The target was azurin from Achromobacter denitrificans.

Target sequence: AQCEATIESNDAMQYNLKEMVVDKSCKQFTVHLKHVGKMAKVAMGHNWVLTKEADKQGVATDGMNAGLAQDYVKAGDTRVIAHTKVIGGGESDSVTFDVSKLTPGEAYAYFCSFPGHWAMMKGTLKLSN

Starting minibinder sequence: DEEIERAKMESAIRVLEESEDPGILRRFLRILEEALEAFEKMAKEEGDKMAKMMVRVARRSIRRLRRRLSQ

Predicted complex (target, then binder):
Amino acid sequence: AQCEATIESNDAMQYNLKEMVVDKSCKQFTVHLKHVGKMAKVAMGHNWVLTKEADKQGVATDGMNAGLAQDYVKAGDTRVIAHTKVIGGGESDSVTFDVSKLTPGEAYAYFCSFPGHWAMMKGTLKLSN
Amino acid sequence: DEEIERAKMESAIRVLEESEDPGILRRFLRILEEALEAFEKMAKEEGDKMAKMMVRVARRSIRRLRRRLSQ
Repeated sequence: AQCEATIESNDAMQYNLKEMVVDKSCKQFTVHLKHVGKMAKVAMGHNWVLTKEADKQGVATDGMNAGLAQDYVKAGDTRVIAHTKVIGGGESDSVTFDVSKLTPGEAYAYFCSFPGHWAMMKGTLKLSN
Repeated sequence: DEEIERAKMESAIRVLEESEDPGILRRFLRILEEALEAFEKMAKEEGDKMAKMMVRVARRSIRRLRRRLSQ
């Protein structure tokens, strides 16, 4: 089974995927985020942040207050299942998380927590049946 | 089409601008001001078309935020 995925982000504030499915046979899952644009991190930085759908807005707001130096994710935020660093154009970052953190049937969201991006840069994630 | 992409990005940014919390708006304003400096540098030094568009988007958002925060 494939226990990793690559997702791209760009200078137009887009991901190239709208959904991700994690195979239930995986012990761990790895997400590889690529920024295929060229703009600086401070201006058009992107990350990949995984939460329950219900927690997305709160995590995003607290992440803005945490600032870029913390990758726009509040340190110790237990609502965050996994997140990458904020990366700029031409950069990549990966994150691996335990699939045991996912509950079958639960709604999960991934999004970019860079302020202003999450309304457009978002998608769903679910555990396979 | 560049105008469609600009409109999509501006619409997404406006969602955060609609916050009723002045603290959120002030922080977003500061983040946009820093991003604008980077966009302006890239637009000037490289003539980058996307950077020029982002300068316009950021300036419009900043104007809207300043107007809201002054009321």

All structures and outcomes described here were predicted computationally, and none has been tested by experiment.

## Variant 1

What Ala12Tyr + Asp48Ser + Met54Leu did was sharply reduce predicted binding. In the starting binder, Ala12 rested on target Met120, the loop residue Asp48 formed a salt bridge with target Lys38, and Met54 lay against target Met39 and Met44. The variant could not be placed reliably on azurin, so its contacts were unknown. Losing the salt bridge was a plausible cost, but any of the mutations could have contributed. The starting design remained the parent sequence.

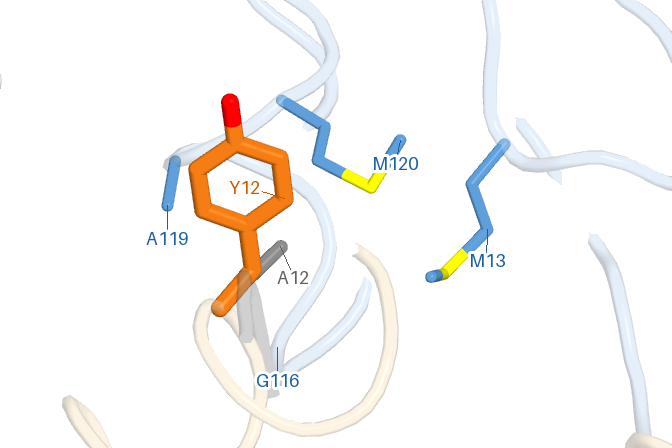
Binder Ala12Tyr near target Met13, Ala119 and Met120, with the old side chain in gray, the new one in orange and target residues in blue. The close-ups each come from a single predicted structure, whose polar contacts are dashed; the text goes by what most predictions agree on, which may be fewer bonds.

## Variant 2

The likely effect of Ile13Arg + Phe39Tyr, as modelled, was weaker binding, and neither mutation was kept. On the binder's first helix, Ile13 had packed against target Met13, whereas arginine only grazed Met13 and Gly116. On the second helix, Tyr39 retained the contacts with target Met39 and Ala43, reached Met44 and hydrogen-bonded to the Ala43 backbone. The first helix also lost contacts with target Ala119 and Met120, suggesting that a charge at position 13 suited this nonpolar surface poorly.

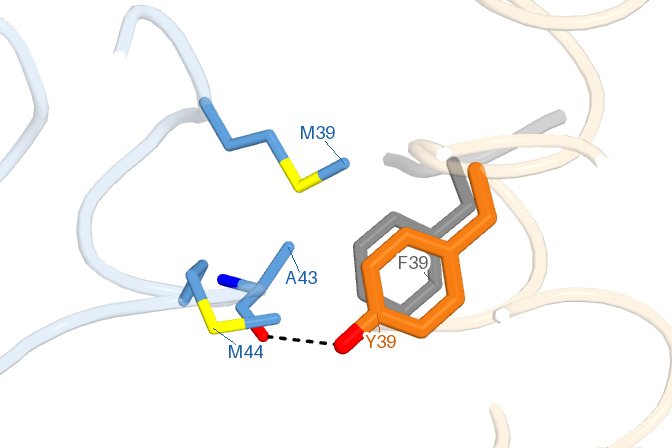
Binder Phe39Tyr beside target Met39, Ala43 and Met44.

## Variant 3

For Ile24Phe + Ile31Val, the prediction was severely impaired binding, so the parent sequence stood. Both positions lay on the second helix. Phe24 touched target Met64, as isoleucine had. Ile31 had spanned target Met64, Tyr72 and Pro115, while the shorter valine met Phe114 and Pro115. Removing even one carbon can loosen hydrophobic packing, which may have happened here, although the valine was not tested alone.

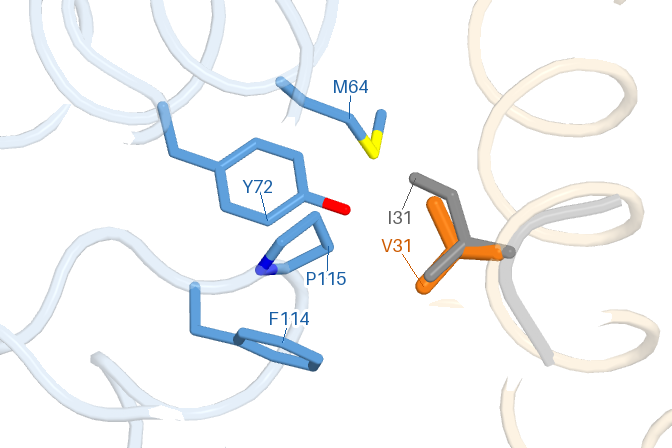
Binder Ile31Val among target Met64, Tyr72, Phe114 and Pro115.

## Variant 4

Ile31Phe + Ala35Arg was evaluated for binding, and the computed verdict was strongly unfavorable. In the parent sequence, Ile31 fitted against target Met64, Tyr72 and Pro115, and Ala35, a helical turn away, against target Ala43. No dependable bound arrangement emerged for the variant, which was discarded. Both mutations added bulk to the same helix face, so crowding was a reasonable guess.

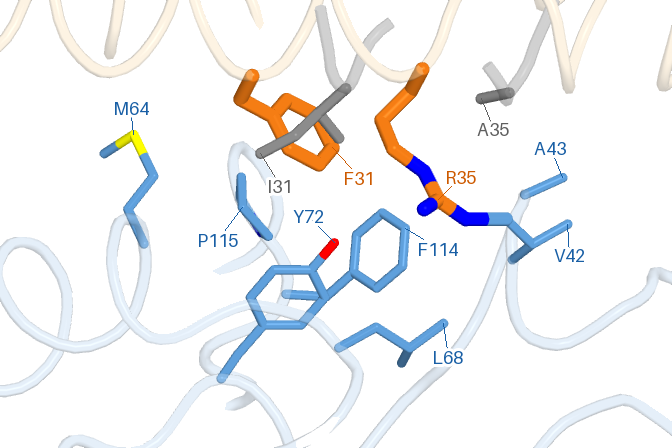
Binder Ile31Phe + Ala35Arg with target residues including Ala43, Met64, Tyr72 and Pro115.

## Variant 5

With Ala12Tyr + Ala38Val in place, the binder was predicted to roughly match the parent sequence, which was retained. Tyr12 reached target Ala119 as well as Met120, and Val38 packed against target Ala43, which alanine had only brushed. In exchange, binder Glu5 lost its hydrogen bond to target Gln14, and binder Lys8 left target Met120. Tyrosine could therefore be accommodated at position 12, shifting suspicion in variant 1 toward the other mutations.

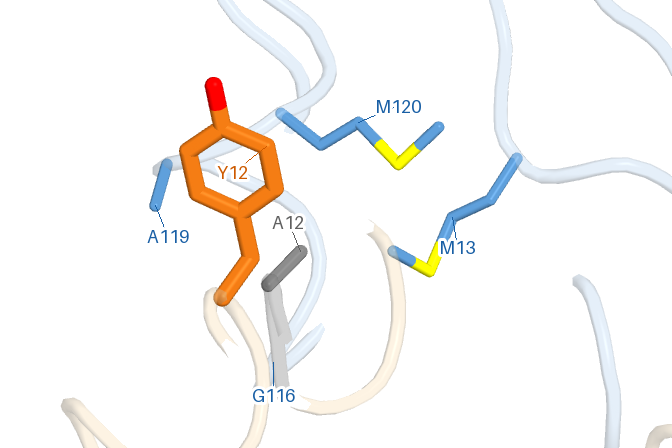
Binder Ala12Tyr beside target Met13, Gly116, Ala119 and Met120.

## Variant 6

Ala12Val + Ala38Tyr cut predicted binding steeply and was dropped. Valine extended position 12 from target Met120 to Met13 and Gly116. Tyr38, replacing a scarcely engaged alanine, lay against target Met39, Ala40 and Ala43 and hydrogen-bonded to the Ala40 backbone. Elsewhere, binder Glu5, Val15 and Arg27 lost contact with target Gln14, Ala119 and Met64, respectively. The larger side chains may have gained their local contacts by displacing other parts of the binder.

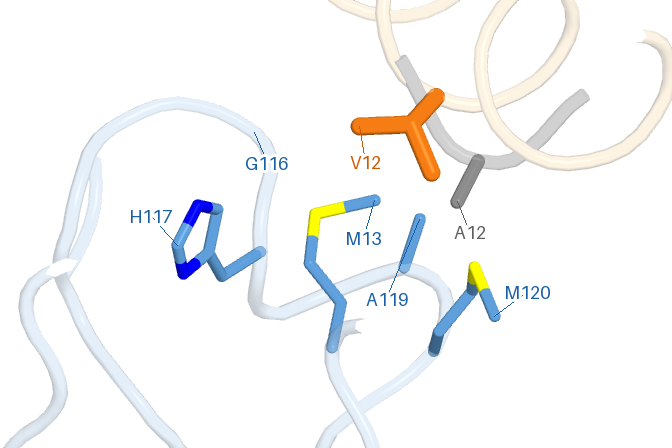
Binder Ala12Val near target Met13, Gly116, His117, Ala119 and Met120.

## Variant 7

The expected effect of Val15Ile + Leu16Tyr was much weaker binding, leaving the parent sequence unchanged. On the first helix, Val15 had touched target Ala119, and Leu16 had nestled among target Met64, Pro115 and Trp118. The variant's placement was too uncertain to read contacts from. A rigid ring with a polar hydroxyl may have fitted leucine's site badly, though a contribution from Ile15 could not be excluded.

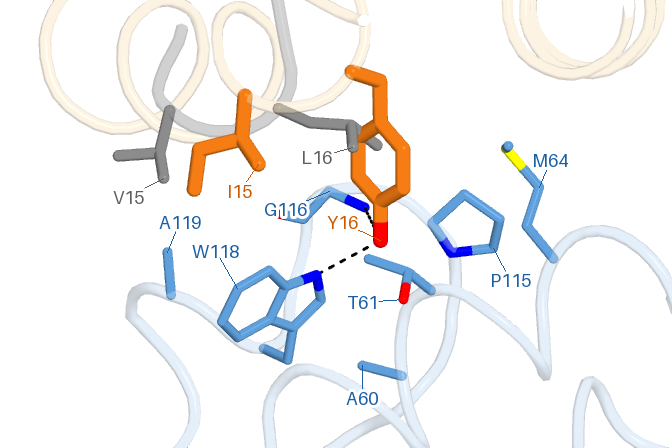
Binder Val15Ile + Leu16Tyr with target residues including Met64, Pro115, Trp118 and Ala119.

## Variant 8

The model's output for Arg27Lys + Met54Leu was improved binding, and this variant became the parent sequence. On the second helix, Lys27 stayed against target Met64 but gave up arginine's packing and hydrogen bond with Asn65. On the third helix, Leu54 touched target Met39 and Met44, just as methionine had. These contacts did not explain the gain. The result did make Met54Leu a less likely cause of the decline in variant 1.

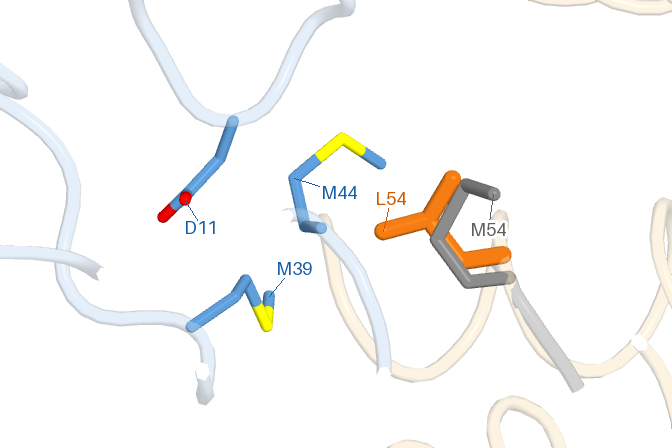
Binder Met54Leu near target Asp11, Met39 and Met44.

## Variant 9

When Leu16Phe + Phe39Leu was assessed, the predicted effect on binding was highly unfavorable, and the pair was rejected. Phe16 kept leucine's partners and added target Gly116. Leu39 held target Met39 and Ala43 but fell short of Met44, which Phe39 reached in this parent sequence. Binder Ala12, Val15 and Ile24 also lost contacts. Too much bulk at position 16, too little reach at 39, or both could have been responsible.

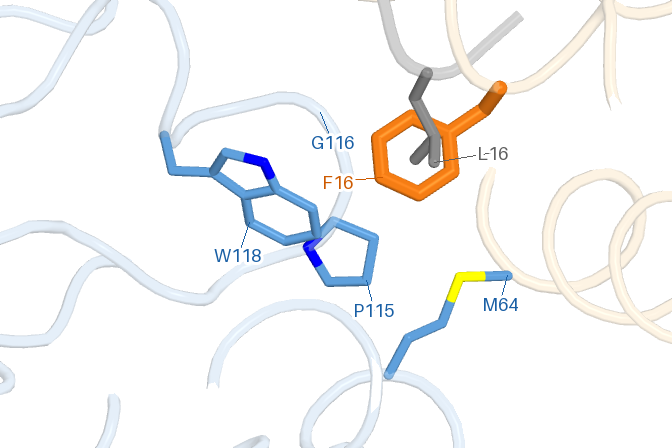
Binder Leu16Phe among target Met64, Pro115, Gly116 and Trp118.

## Variant 10

With Ile13Tyr + Lys27Arg + Met53Ile, the binder was predicted to outbind the parent sequence, and all three mutations were carried forward. Ile13 had by now only skimmed target Gly116, whereas tyrosine lay against both Met13 and Gly116. A flat ring can cover the backbone that a glycine leaves exposed. The restored Arg27 regained target Asn65, hydrogen-bonding to its backbone, while position 53 made no consistent contact before or after. The tyrosine offered an attractive explanation, but its contribution was not isolated.

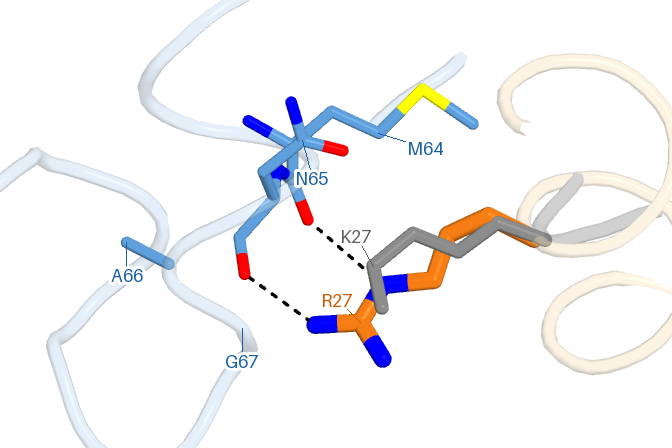
Binder Lys27Arg beside target Met64, Asn65, Ala66 and Gly67.

## Variant 11

Tyr13His + Met50Ile basically left predicted binding as it was, and the parent sequence stayed. The smaller, more polar His13 kept target Gly116 but lost Met13. On the third helix, Ile50 retained methionine's contacts with target Asp11 and Ala12 but lost Met39. Binder Met9 shifted from target Met13 to Met120. The lost contacts seemed either dispensable or offset by this rearrangement.

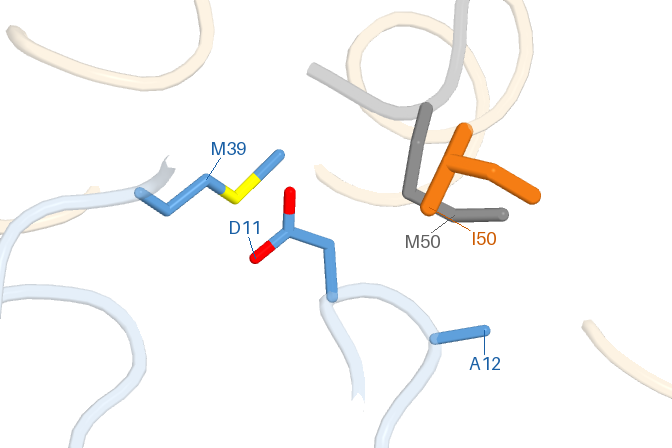
Binder Met50Ile near target Asp11, Ala12 and Met39.

## Variant 12

The computed effect of Tyr13Phe + Leu16Val + Ile24Leu was slightly weaker binding, so it was not adopted. Phe13 covered target Met13 and Gly116 as tyrosine had, indicating that this packing did not need the hydroxyl. Leu24 kept target Met64 and added Thr61. Val16 still touched target Met64 and Trp118 but no longer Pro115, and that shorter reach may have accounted for the small decline.

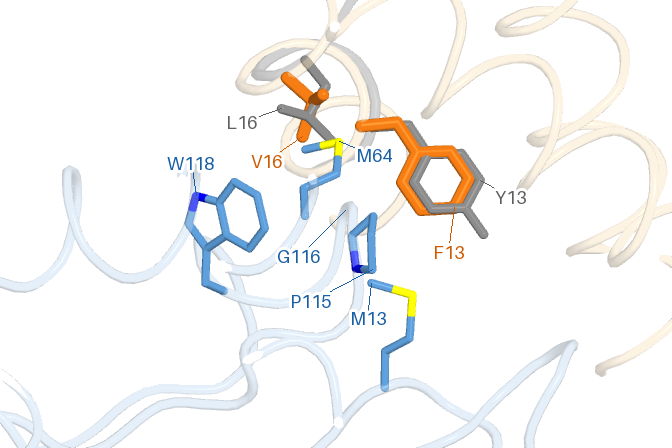
Binder Tyr13Phe + Leu16Val with target Met13, Met64, Pro115, Gly116 and Trp118.

## Variant 13

For Lys8Trp + Ile24Glu + Phe39Leu, the model returned greatly impaired binding, and the variant was set aside. On the first helix, Trp8 kept lysine's contact with target Met120, added Gln14 and hydrogen-bonded to the backbone of target Ala12 and Met13. However, Glu24 put a charge against target Met64 where isoleucine had been, and Leu39 again missed target Met44. Stripping water from a carboxylate is costly, so either of these changes might have outweighed the tryptophan's new contacts.

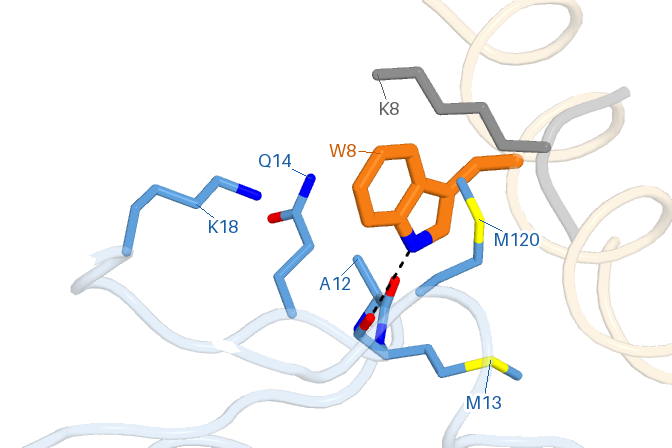
Binder Lys8Trp near target Ala12, Met13, Gln14, Lys18 and Met120.

## Variant 14

Leu16Ile + Leu54Met was evaluated next, and the call on predicted binding was neutral. Ile16 preserved leucine's contacts with target Met64, Pro115 and Trp118 and added Gly116, consistent with a site suited to an aliphatic side chain of this size. Met54 kept target Met44 but lost Met39. A salt bridge between binder Glu46 and target Lys38 also disappeared without evident net cost. The parent sequence was retained.

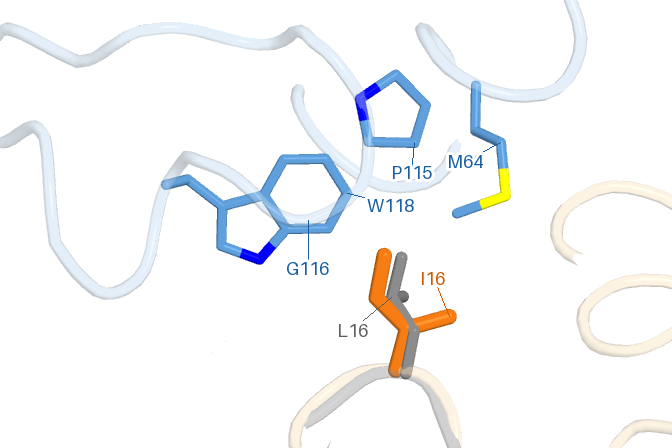
Binder Leu16Ile among target Met64, Pro115, Gly116 and Trp118.

## Variant 15

Carrying Ile24Phe + Ala38Val + Glu46Ser, the modelled binder appeared about equal to the parent sequence and did not replace it. Phe24 added target Thr61 to the existing Met64 contact, and Val38 firmed up a glancing contact with target Ala43. Serine removed the salt bridge from binder position 46 to target Lys38, so that bridge seemed replaceable. The tolerance of Phe24 here also pointed to Ile31Val as the likelier problem in variant 3, although the backgrounds differed.

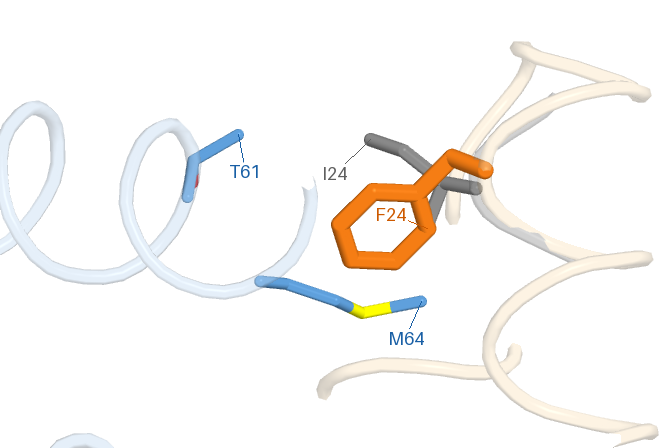
Binder Ile24Phe beside target Thr61 and Met64.

## Variant 16

What Ala12Phe + Tyr13Trp + Arg27Phe did was greatly reduce predicted binding, and none of the mutations was kept. Phe12 added target Ala119 to Met120, and Trp13 kept tyrosine's packing while hydrogen-bonding to the backbone of target Gly116. Phe27 stayed on target Met64 but traded Asn65 for Tyr72 and Pro115. Meanwhile, binder Leu16 lost target Met64 and Pro115, and binder Lys8 lost target Met120. Together, the large rings may have propped the first helix out of position.

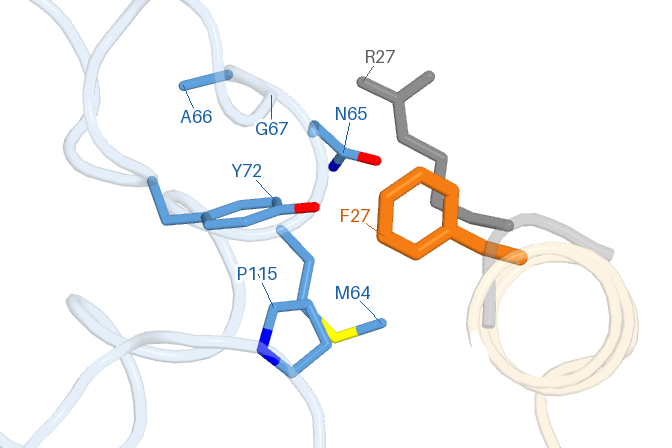
Binder Arg27Phe with target residues including Met64, Asn65, Tyr72 and Pro115.

## Variant 17

The expected consequence of Ala12Leu + Asp48Trp was far weaker binding, so the parent sequence held. Ala12 had rested on target Met120, and Asp48 had paired with target Lys38, but the variant yielded no trustworthy complex for comparison. This echoed variant 1 and suggested that the loop's negative charge mattered. Both variants also enlarged position 12, however, so the case for Asp48 remained indirect.

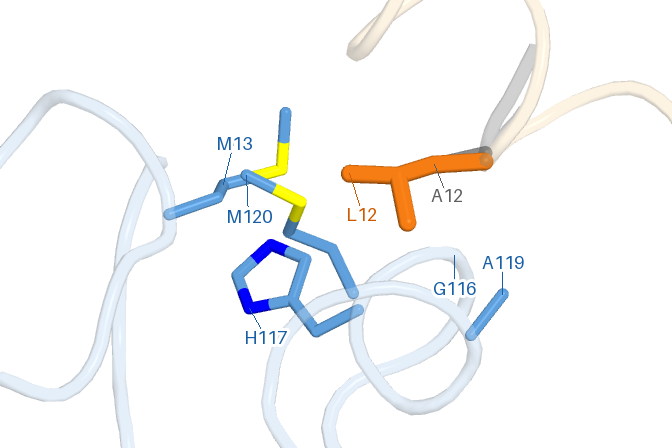
Binder Ala12Leu near target Met13, Gly116, His117, Ala119 and Met120.

## Variant 18

The prediction for Arg27Leu + Leu54Met was slightly improved binding, and both mutations were kept. Leu27 packed against target Met64 and Asn65 without arginine's backbone hydrogen bond. Met54 touched target Met44 but no longer Met39, and binder Met9 gained target Met120. Because Leu54Met had been part of a neutral pair in variant 14, leucine's nonpolar packing at position 27 was a possible, though unproven, source of the small gain.

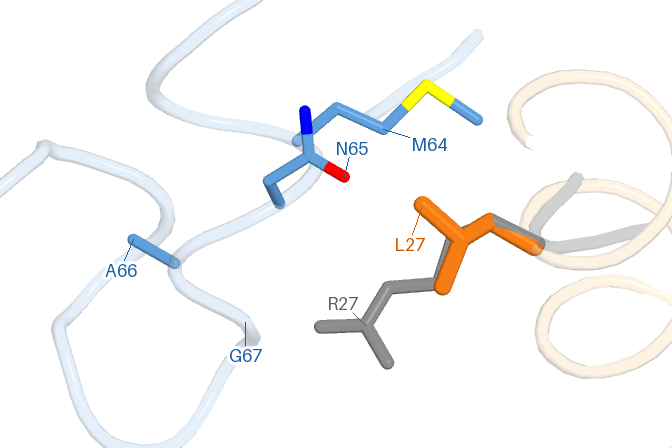
Binder Arg27Leu beside target Met64, Asn65, Ala66 and Gly67.

## The resulting design

Variant 18 was the best design overall, with a confidently modelled interface and far better predicted binding than the start. Its net changes were Ile13Tyr + Arg27Leu + Met53Ile.

Final sequence: DEEIERAKMESAYRVLEESEDPGILRLFLRILEEALEAFEKMAKEEGDKMAKIMVRVARRSIRRLRRRLSQ

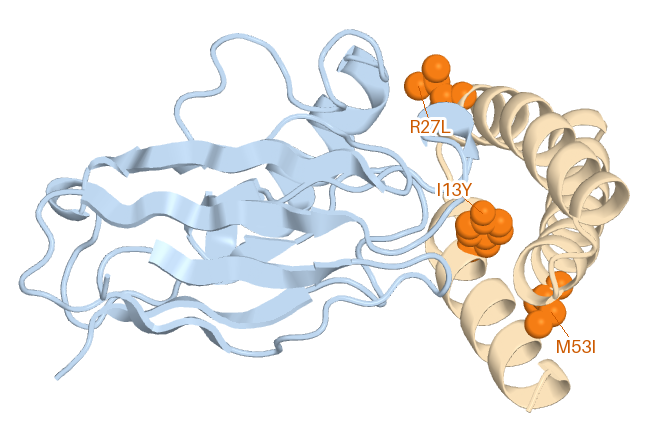
The final complex, with azurin in pale blue, the binder in pale orange and side chains that differ from the start as orange spheres.

The predictions favored a largely nonpolar binder face fitted to azurin's methionine-rich surface. Binder Leu16, Ile24, Leu27, Phe28 and Ile31 covered the region around target Met64 and Pro115. Leucine or isoleucine suited position 16, and isoleucine fared best at 31, while lysine, arginine and leucine at 27 each appeared in an improved variant. Binder Lys8, Met9 and Ala12 met target Met120, and a ring of tyrosine's size at 13 covered target Met13 and Gly116.

Further along, the predictions favored phenylalanine at binder position 39, against target Met39, Ala43 and Met44, with a small Ala35 and nonpolar side chains at 42, 50 and 54 completing the packing. Of the acidic partners for target Lys38, binder Asp48 looked more worth preserving than Glu46.

Since mutations always came in groups, the features to avoid were inferred from the variants predicted to bind poorly: charges at binder positions 13 or 24, aromatic rings at 16, resizing 31 or 39, removing the acid at 48, and adding several bulky residues at once, even when each made new contacts.